# Refining a helical minibinder against a putative restriction endonuclease domain

The starting design is a three-helix minibinder that rests its first and third helices on a bacterial protein containing a putative restriction endonuclease domain.

Target sequence: MAIATQPQTLVDSISLAEFLTLPETKPASEYINGKVYQKLMPQGKHSTLQGRLMYLINTRGESNRLGYAFPKLRCTFAGRVIVPDLTIFEWKNIPLDQNGEVQNRIEIPPDWIIEILSPEQSSIRLIEKISFAIKNGAKLGWLIDPIDRKVLVFEGDHLPELKEDDDNLPTLKVFPDLLISVRDLFNLLTF

Starting binder sequence: MSKEDEEEQLASAIIKYYFSRRNGNDSAIADALKSEAKSIFDEIKDELDDDDVDAIERILDDA

Predicted complex (target, then binder):
């Protein structure tokens, strides 16, 4: 039990503006409809996939200015604050200030959102998060399940499609040469 | 049979309902899919964590 044992009805709702003034938390917190949700601490498989997949994407994306993957980036859009495991922007969509530097406040949805399922976590919360991003302008979503070794792919208005084994994973159109099968993805877990 | 199987069935039902609704459909099909998702949800709600319950309620109430 948290030290705040009062009924939820007294302190359950804060505004988006109020949330954005609160101190950062570790793990990061998300905001939906007046409520604050703290992300789970990552474990070994989660951290490994996040880091190695980010490296794989950015190796291709930087040299030709195709796109860039950001780890745990706070994105504020359509009344919510989410912190995807990876947020990928096409290069032209990276929010920049007048000096060409990335803005600290990101107020657009990702172009490609990647979520990695933790062992104690069901997929429902992540499905809703990805689906919300797609509804609000994201082009592509991956929900990665390291236990079942499958990826649920969200693309436009189509029903999400389950990918497994040697299936190829869709990437953003700006990455025509980024070719990743489900098997390639989970081989990233091997040292 | 297993708890994971029931959660997978619910996730599938939620996805089908959510995407039937995304296109602005108010059809009897969307209503039937909502009822199916709600039936599974009500059966296993006590086994879900609060974040999942909140997410499902947002999807079902956003109709």
């Amino acid at each position: 039990m948290a030290i705040a044992t009062q009924p939820q009805t007294l302190v359950d709702s804060i505004s988006l503006a109020e949330f954005l003034t609160l101190p950062e938390t570790k793990p990061a917190s998300e905001y939906i409809n007046g409520k604050v949700y703290q992300k789970l601490m990552p474990q070994g498989k989660h951290s490994t996939l996040q880091g190695r997949l980010m490296y794989l994407i950015n190796t291709r994306g930087e040299s030709n200015r195709l796109g860039y993957a950001f780890p745990k980036l706070r994105c504020t859009f359509a009344g919510r604050v989410i912190v995807p495991d990876l947020t990928i922007f096409e290069w032209k969509n990276i929010p920049l200030d007048q000096n060409g530097e990335v803005q600290n406040r990101i107020e657009i949805p990702p172009d490609w959102i990647i979520e990695i399922l933790s062992p104690e976590q069901s997929s429902i919360r992540l499905i809703e998060k990805i689906s919300f991003a797609i509804k609000n302008g994201a082009k592509l979503g991956w929900l990665i399940d390291p236990i079942d070794r499958k990826v649920l792919v969200f693309e436009g208005d189509h029903l999400p499609e389950l990918k497994e084994d040697d299936d190829n994973l869709p990437t953003l159109k700006v990455f025509p040469d980024l070719l990743i099968s489900v098997r390639d993805l989970f081989n990233l877990l091997t040292f | 049979m297993s708890k994971e199987d029931e959660e997978e069935q619910l996730a599938s039902a939620i996805i089908k309902y959510y995407f039937s609704r995304r296109n602005g459909n108010d059809s009897a099909i969307a209503d039937a899919l909502k009822s199916e998702a709600k039936s599974i949800f009500d059966e296993i709600k006590d086994e879900l964590d609060d974040d999942d319950v909140d997410a499902i309620e947002r999807i079902l109430d956003d109709a």

The site centres on the target helix running from S123 to K135. On one side, binder helix 1 lays L10, I15, Y18 and F19 against target I124, I127, S131, F154 and P160. On the other, binder helix 3 runs past target I124 and E128 and reaches strands carrying I32, K35, Y37 and R80.

All structures and binding effects here are model predictions, and experiments might show something different. Each variant is compared with the baseline, the best design up to that point.

## R58I

Binder R58, in helix 3, leans on target I32, hydrogen-bonds to Y37 and forms a salt bridge with E128, although it also lies near the positive R80 and R125. Replacing it with isoleucine seems to hurt predicted binding, and the baseline stands.

The model can no longer place the binder with any certainty. A short hydrocarbon side chain offers neither the hydrogen bond nor the salt bridge, which probably matter more than relief from the neighbouring positive charges.

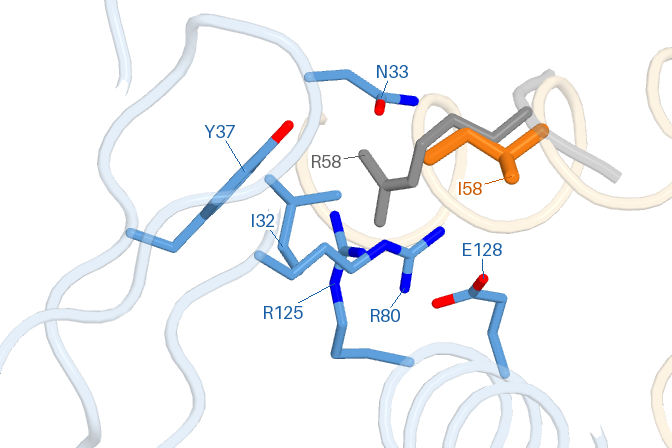
Binder R58I near target I32, Y37, R80, R125 and E128, with the old side chain gray, the new one orange and target residues blue. Only one of the repeated predictions is pictured each time, with dashes for its possible hydrogen bonds; the text goes by what most predictions agree on, which may be fewer bonds.

## R22L and D51E

Binder R22, in helix 1, pairs with target D157, while binder D51, in helix 3, rests on target Y37. With R22L and D51E, the binder is predicted to bind more tightly, and both changes enter the baseline.

L22 trades the salt bridge for packing against target K135 and D157, and binder F19 now touches D157 too. E51 keeps the Y37 contact and, being one carbon longer, reaches target R125 for a salt bridge, though it also approaches the target's acidic E30. Either change could account for the gain.

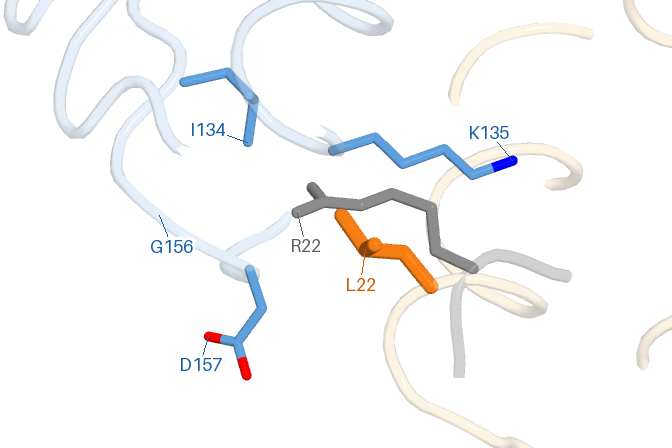
Binder R22L beside target I134, K135, G156 and D157.

## D62E

Binder D62, near the end of helix 3, forms a salt bridge with target K135. Lengthening it to glutamate leaves predicted affinity about where it was, so D62 stays.

E62 makes the same salt bridge. The flexible lysine can presumably meet a carboxylate at either distance.

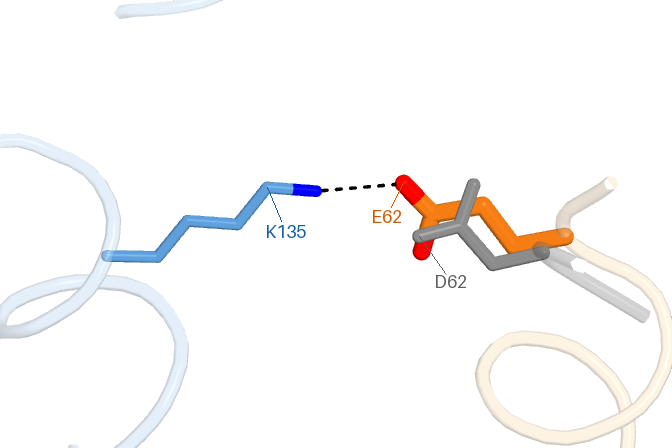
Binder D62E next to target K135.

## R21Y and I56L

Binder R21, in helix 1, has no lasting contact with the target, and binder I56, in helix 3, sits against target I124. The variant carrying R21Y and I56L performs worse than the baseline in the prediction and is set aside.

Y21 still finds no partner, and L56 still touches I124, so the contacts do not explain the decline or show which change causes it.

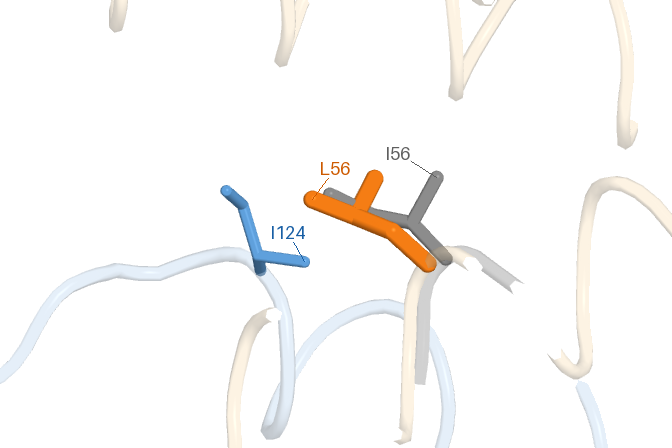
Binder I56L against target I124.

## Y18M and I59H

Binder Y18, in helix 1, lies over target S131 and K135 and hydrogen-bonds to the S131 backbone. Binder I59, in helix 3, rests on target E128. If Y18M and I59H are made, predicted binding is far poorer, and neither is kept.

No reliable bound arrangement emerges. Both positions face the central target helix, so a flexible methionine and a polar histidine may together upset the fit there, but their effects cannot be separated.

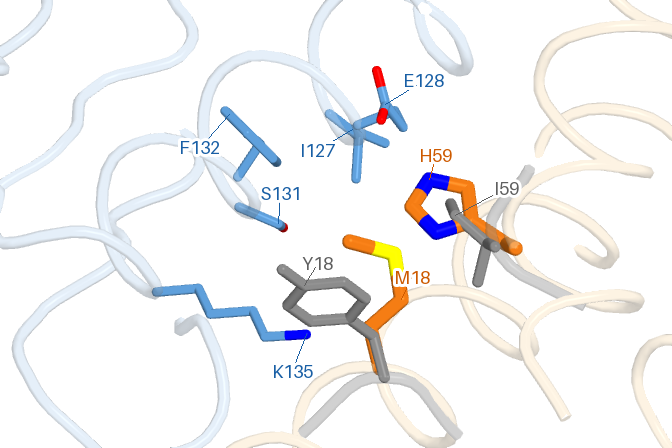
Binder Y18M and I59H around target I127, E128, S131, F132 and K135.

## D54I and A55V

In binder helix 3, D54 forms a salt bridge with target K35 and both touches and hydrogen-bonds to Y37. Its neighbour A55 fits against target R125 and E128. Changing them to isoleucine and valine seems to hurt predicted binding badly, leaving the baseline as it is.

Again the docking becomes uncertain. Isoleucine cannot replace the polar interactions of aspartate, and valine may crowd the space that alanine fills. Both are also branched at the beta carbon, which can be awkward in a helix. Any of these could contribute.

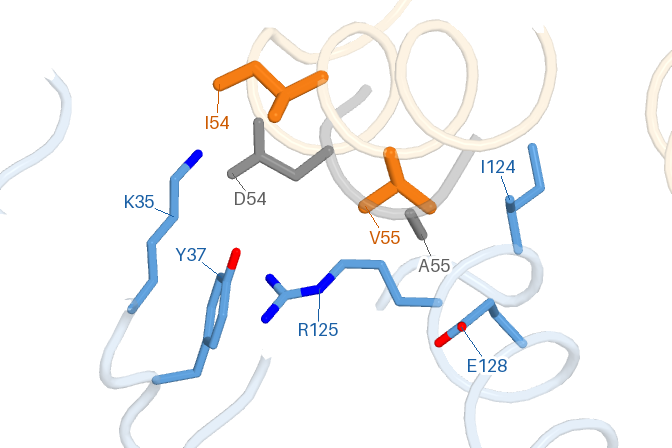
Binder D54I and A55V near target K35, Y37, I124, R125 and E128.

## Y18I

Binder Y18 still covers target S131 and K135, with its hydrogen bond to the S131 backbone. With isoleucine in its place, the modelled binder appears to hold the target more tightly, and Y18I is carried forward.

I18 retains only the packing on S131, so the tyrosine's hydrogen bond is dispensable. A compact hydrophobic group may simply fit this face of the helix better, although the contacts alone do not account for the gain.

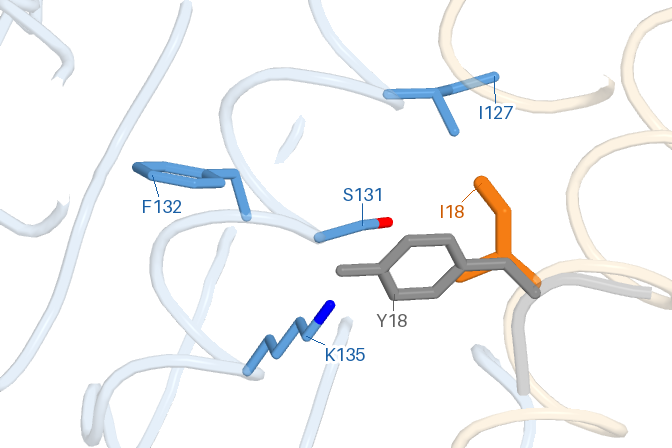
Binder Y18I facing target I127, S131, F132 and K135.

## E4K and D46P

Neither binder E4, early in helix 1, nor D46, in helix 2, makes steady contact with the target. Predicted affinity with E4K and D46P improves on the baseline, which takes up both changes.

K4 forms a salt bridge with target D148, while P46 stays clear of the target. Binder E8 already places a negative charge near D148, so a positive one nearby makes chemical sense. That is a plausible source of the gain, but the proline could also act through the binder's shape.

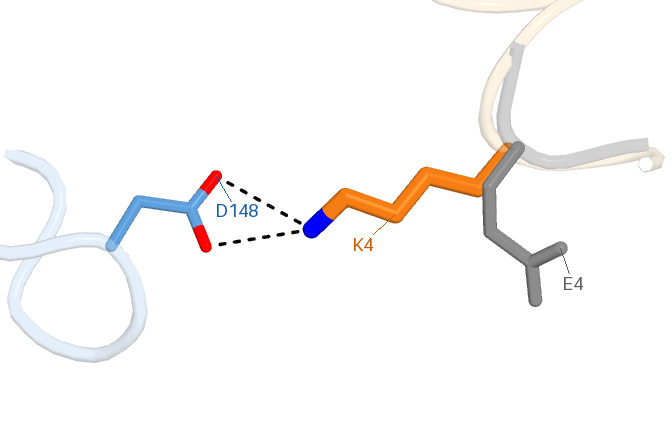
Binder E4K near target D148.

## A63Y

Binder A63, the C-terminal residue just beyond helix 3, has no regular target partner. The A63Y variant is predicted to outperform the baseline and replaces it.

Y63 packs against target K135, where an aromatic ring can cover the hydrocarbon stretch of the lysine. Binder D62 also gains a salt bridge with target R80. The larger residue probably extends the interface and helps settle the end of the helix.

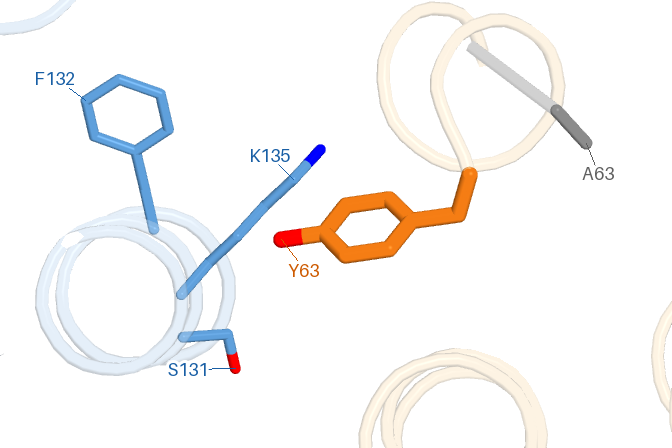
Binder A63Y beside target S131, F132 and K135.

## L10K and I56V

Binder L10 and I56 converge on target I124 from helices 1 and 3. If they become lysine and valine, binding is expected to be much poorer, so the pair is dropped.

K10 loses steady contact with the target. V56 still touches I124, and binder L48 now does too. Putting a charge in place of a leucine that covers a hydrophobic residue is the likelier problem, though this variant does not isolate it.

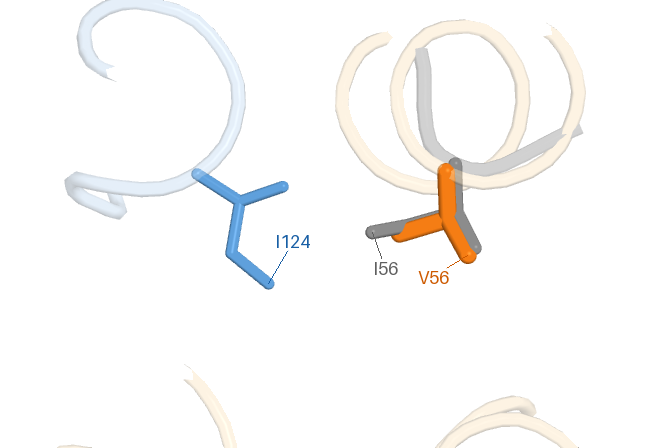
Binder I56V against target I124.

## L22Y

Binder L22 rests on target K135. Enlarging it to tyrosine seems to do severe harm to predicted binding, and the leucine stays.

Y22 keeps the K135 contact and adds a hydrogen bond to the target S131 backbone, but other interactions disappear. Binder N23 leaves target D157, binder D62 loses target R80, and binder Y63 comes off K135. The new ring probably competes with Y63 for room around the lysine, so a local gain costs contacts elsewhere.

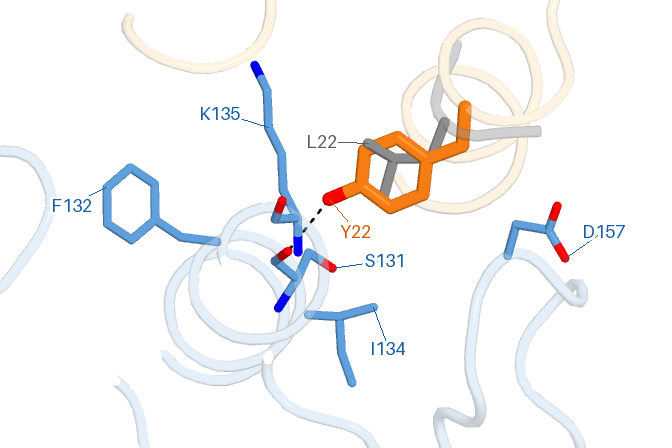
Binder L22Y among target S131, F132, I134, K135 and D157.

## L10F

Binder L10 sits against target I124. With phenylalanine here, the binder is predicted to bind less tightly, and the baseline is unchanged.

F10 still touches I124, so no lost contact explains the result. Together with the lysine variant, it suggests that this spot needs both hydrophobicity and the right shape, with leucine fitting better than a broad, flat ring.

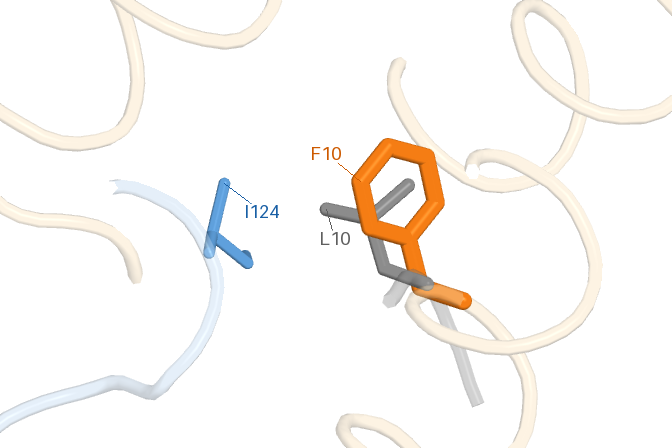
Binder L10F against target I124.

## S39N, I56V and D62E

Binder S39, in helix 2, makes no steady target contact, binder I56 touches target I124, and binder D62 now pairs with target R80. Predicted affinity with S39N, I56V and D62E rises above the baseline, and all three are adopted.

N39 stays away from the target, and V56 only grazes I124. E62 keeps the R80 salt bridge and adds a hydrogen bond to target N33. D62E made little difference earlier, when its partner was K135, so the extra reach may be useful only in this new setting, though the credit cannot be assigned. That valine is tolerated here also points toward L10K as the cause of the earlier loss.

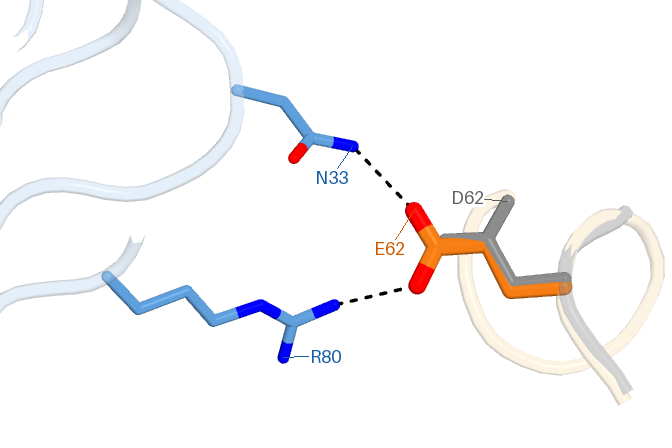
Binder D62E near target N33 and R80.

## E7L, D52W and R58F

Binder E7 touches target S122, and binder D52 hydrogen-bonds to that serine while resting on I124. Binder R58 still engages target I32, Y37 and E128. Against the target, the variant with E7L, D52W and R58F is computed to perform far worse than the baseline and is discarded.

L7 loses its contact, and W52 touches S122 and I124 without the hydrogen bond. F58 lies against target I32, N33, R80 and E128 but has neither of the arginine's polar links.

The wider interface shifts too. Binder I14 and F19 pick up target I124 and H158, respectively, and binder E51 bonds to the S122 backbone, while binder L10, I18 and E51 come off target I124, S131 and Y37, respectively. Bulky hydrophobic groups in these polar positions probably unseat the helices, though no single change can be blamed.

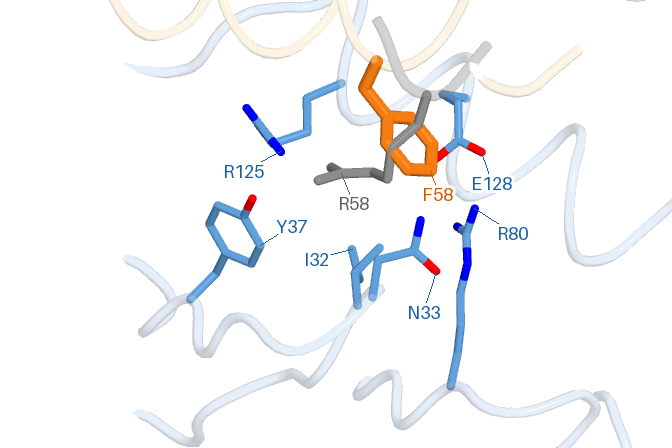
Binder R58F among target I32, N33, Y37, R80, R125 and E128.

## R58I on the updated baseline

Binder R58 retains its contact with target I32, its hydrogen bond to Y37 and its salt bridge with E128, now in a binder altered at several other positions. If R58I is made here, the model expects poorer binding, so the arginine remains.

This time the binder can be placed, but I58 only brushes target I32, N33, R80 and E128, while binder A55 gains contact with target R125. Every hydrophobic replacement tried at this position removes the same polar links, which suggests that they are what makes arginine useful.

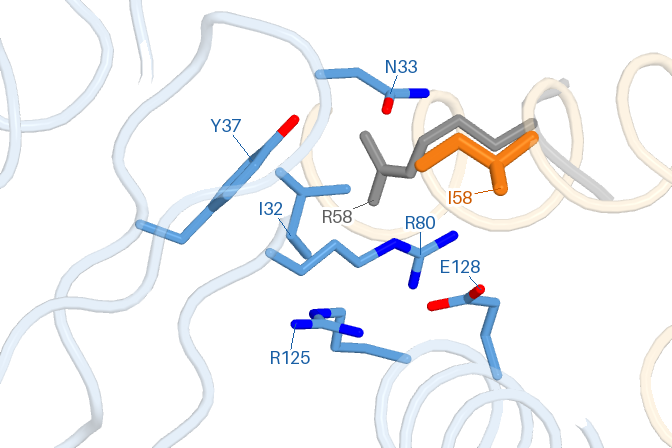
Binder R58I near target I32, N33, Y37, R80, R125 and E128.

## The resulting design

The best design overall carries E4K, Y18I, R22L, S39N, D46P, D51E, I56V, D62E and A63Y. It is predicted to bind far better than the starting design, with a confidently modelled interface.

Final binder sequence: MSKKDEEEQLASAIIKYIFSRLNGNDSAIADALKSEAKNIFDEIKPELDDEDVDAVERILDEY

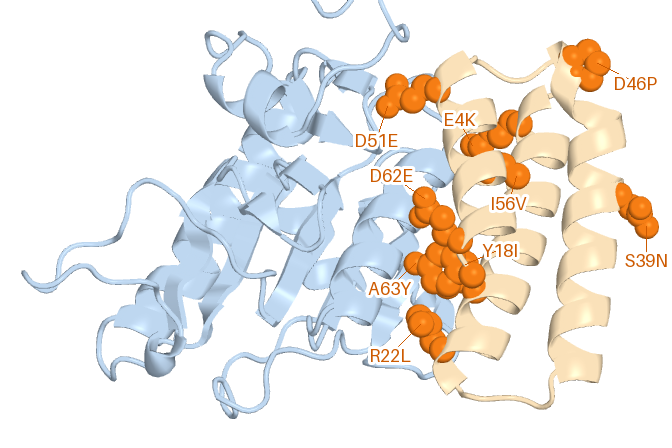
The whole final complex, with the target pale blue, the binder pale orange and side chains that differ from the start shown as orange spheres.

## What this target wants from a binder

Along binder helix 1, the predictions favor hydrophobic side chains of the right size: L10 on target I124, I18 on S131 and L22 on K135. Binder I15 and F19, never varied, cover the target patch of I127, F154 and P160. At the edges, the favored designs place binder Y63 on target K135 and binder K4 beside target D148.

Along helix 3, they favor complementary charges and hydrogen bonds. The clearest case is binder R58, which links target Y37 and E128. Around it, binder E51 pairs with target R125, D52 with S122, D54 with K35 and Y37, and E62 with N33 and R80, while binder A55 and I59 pack against target E128. Support for these neighbours comes mostly from combined changes and is less certain.

The predictions argue against swapping this polar network for hydrophobic bulk, putting a charge against target I124, or placing aromatic rings at binder positions 10 and 22. An added contact appears worthwhile only when the rest of the interface stays seated.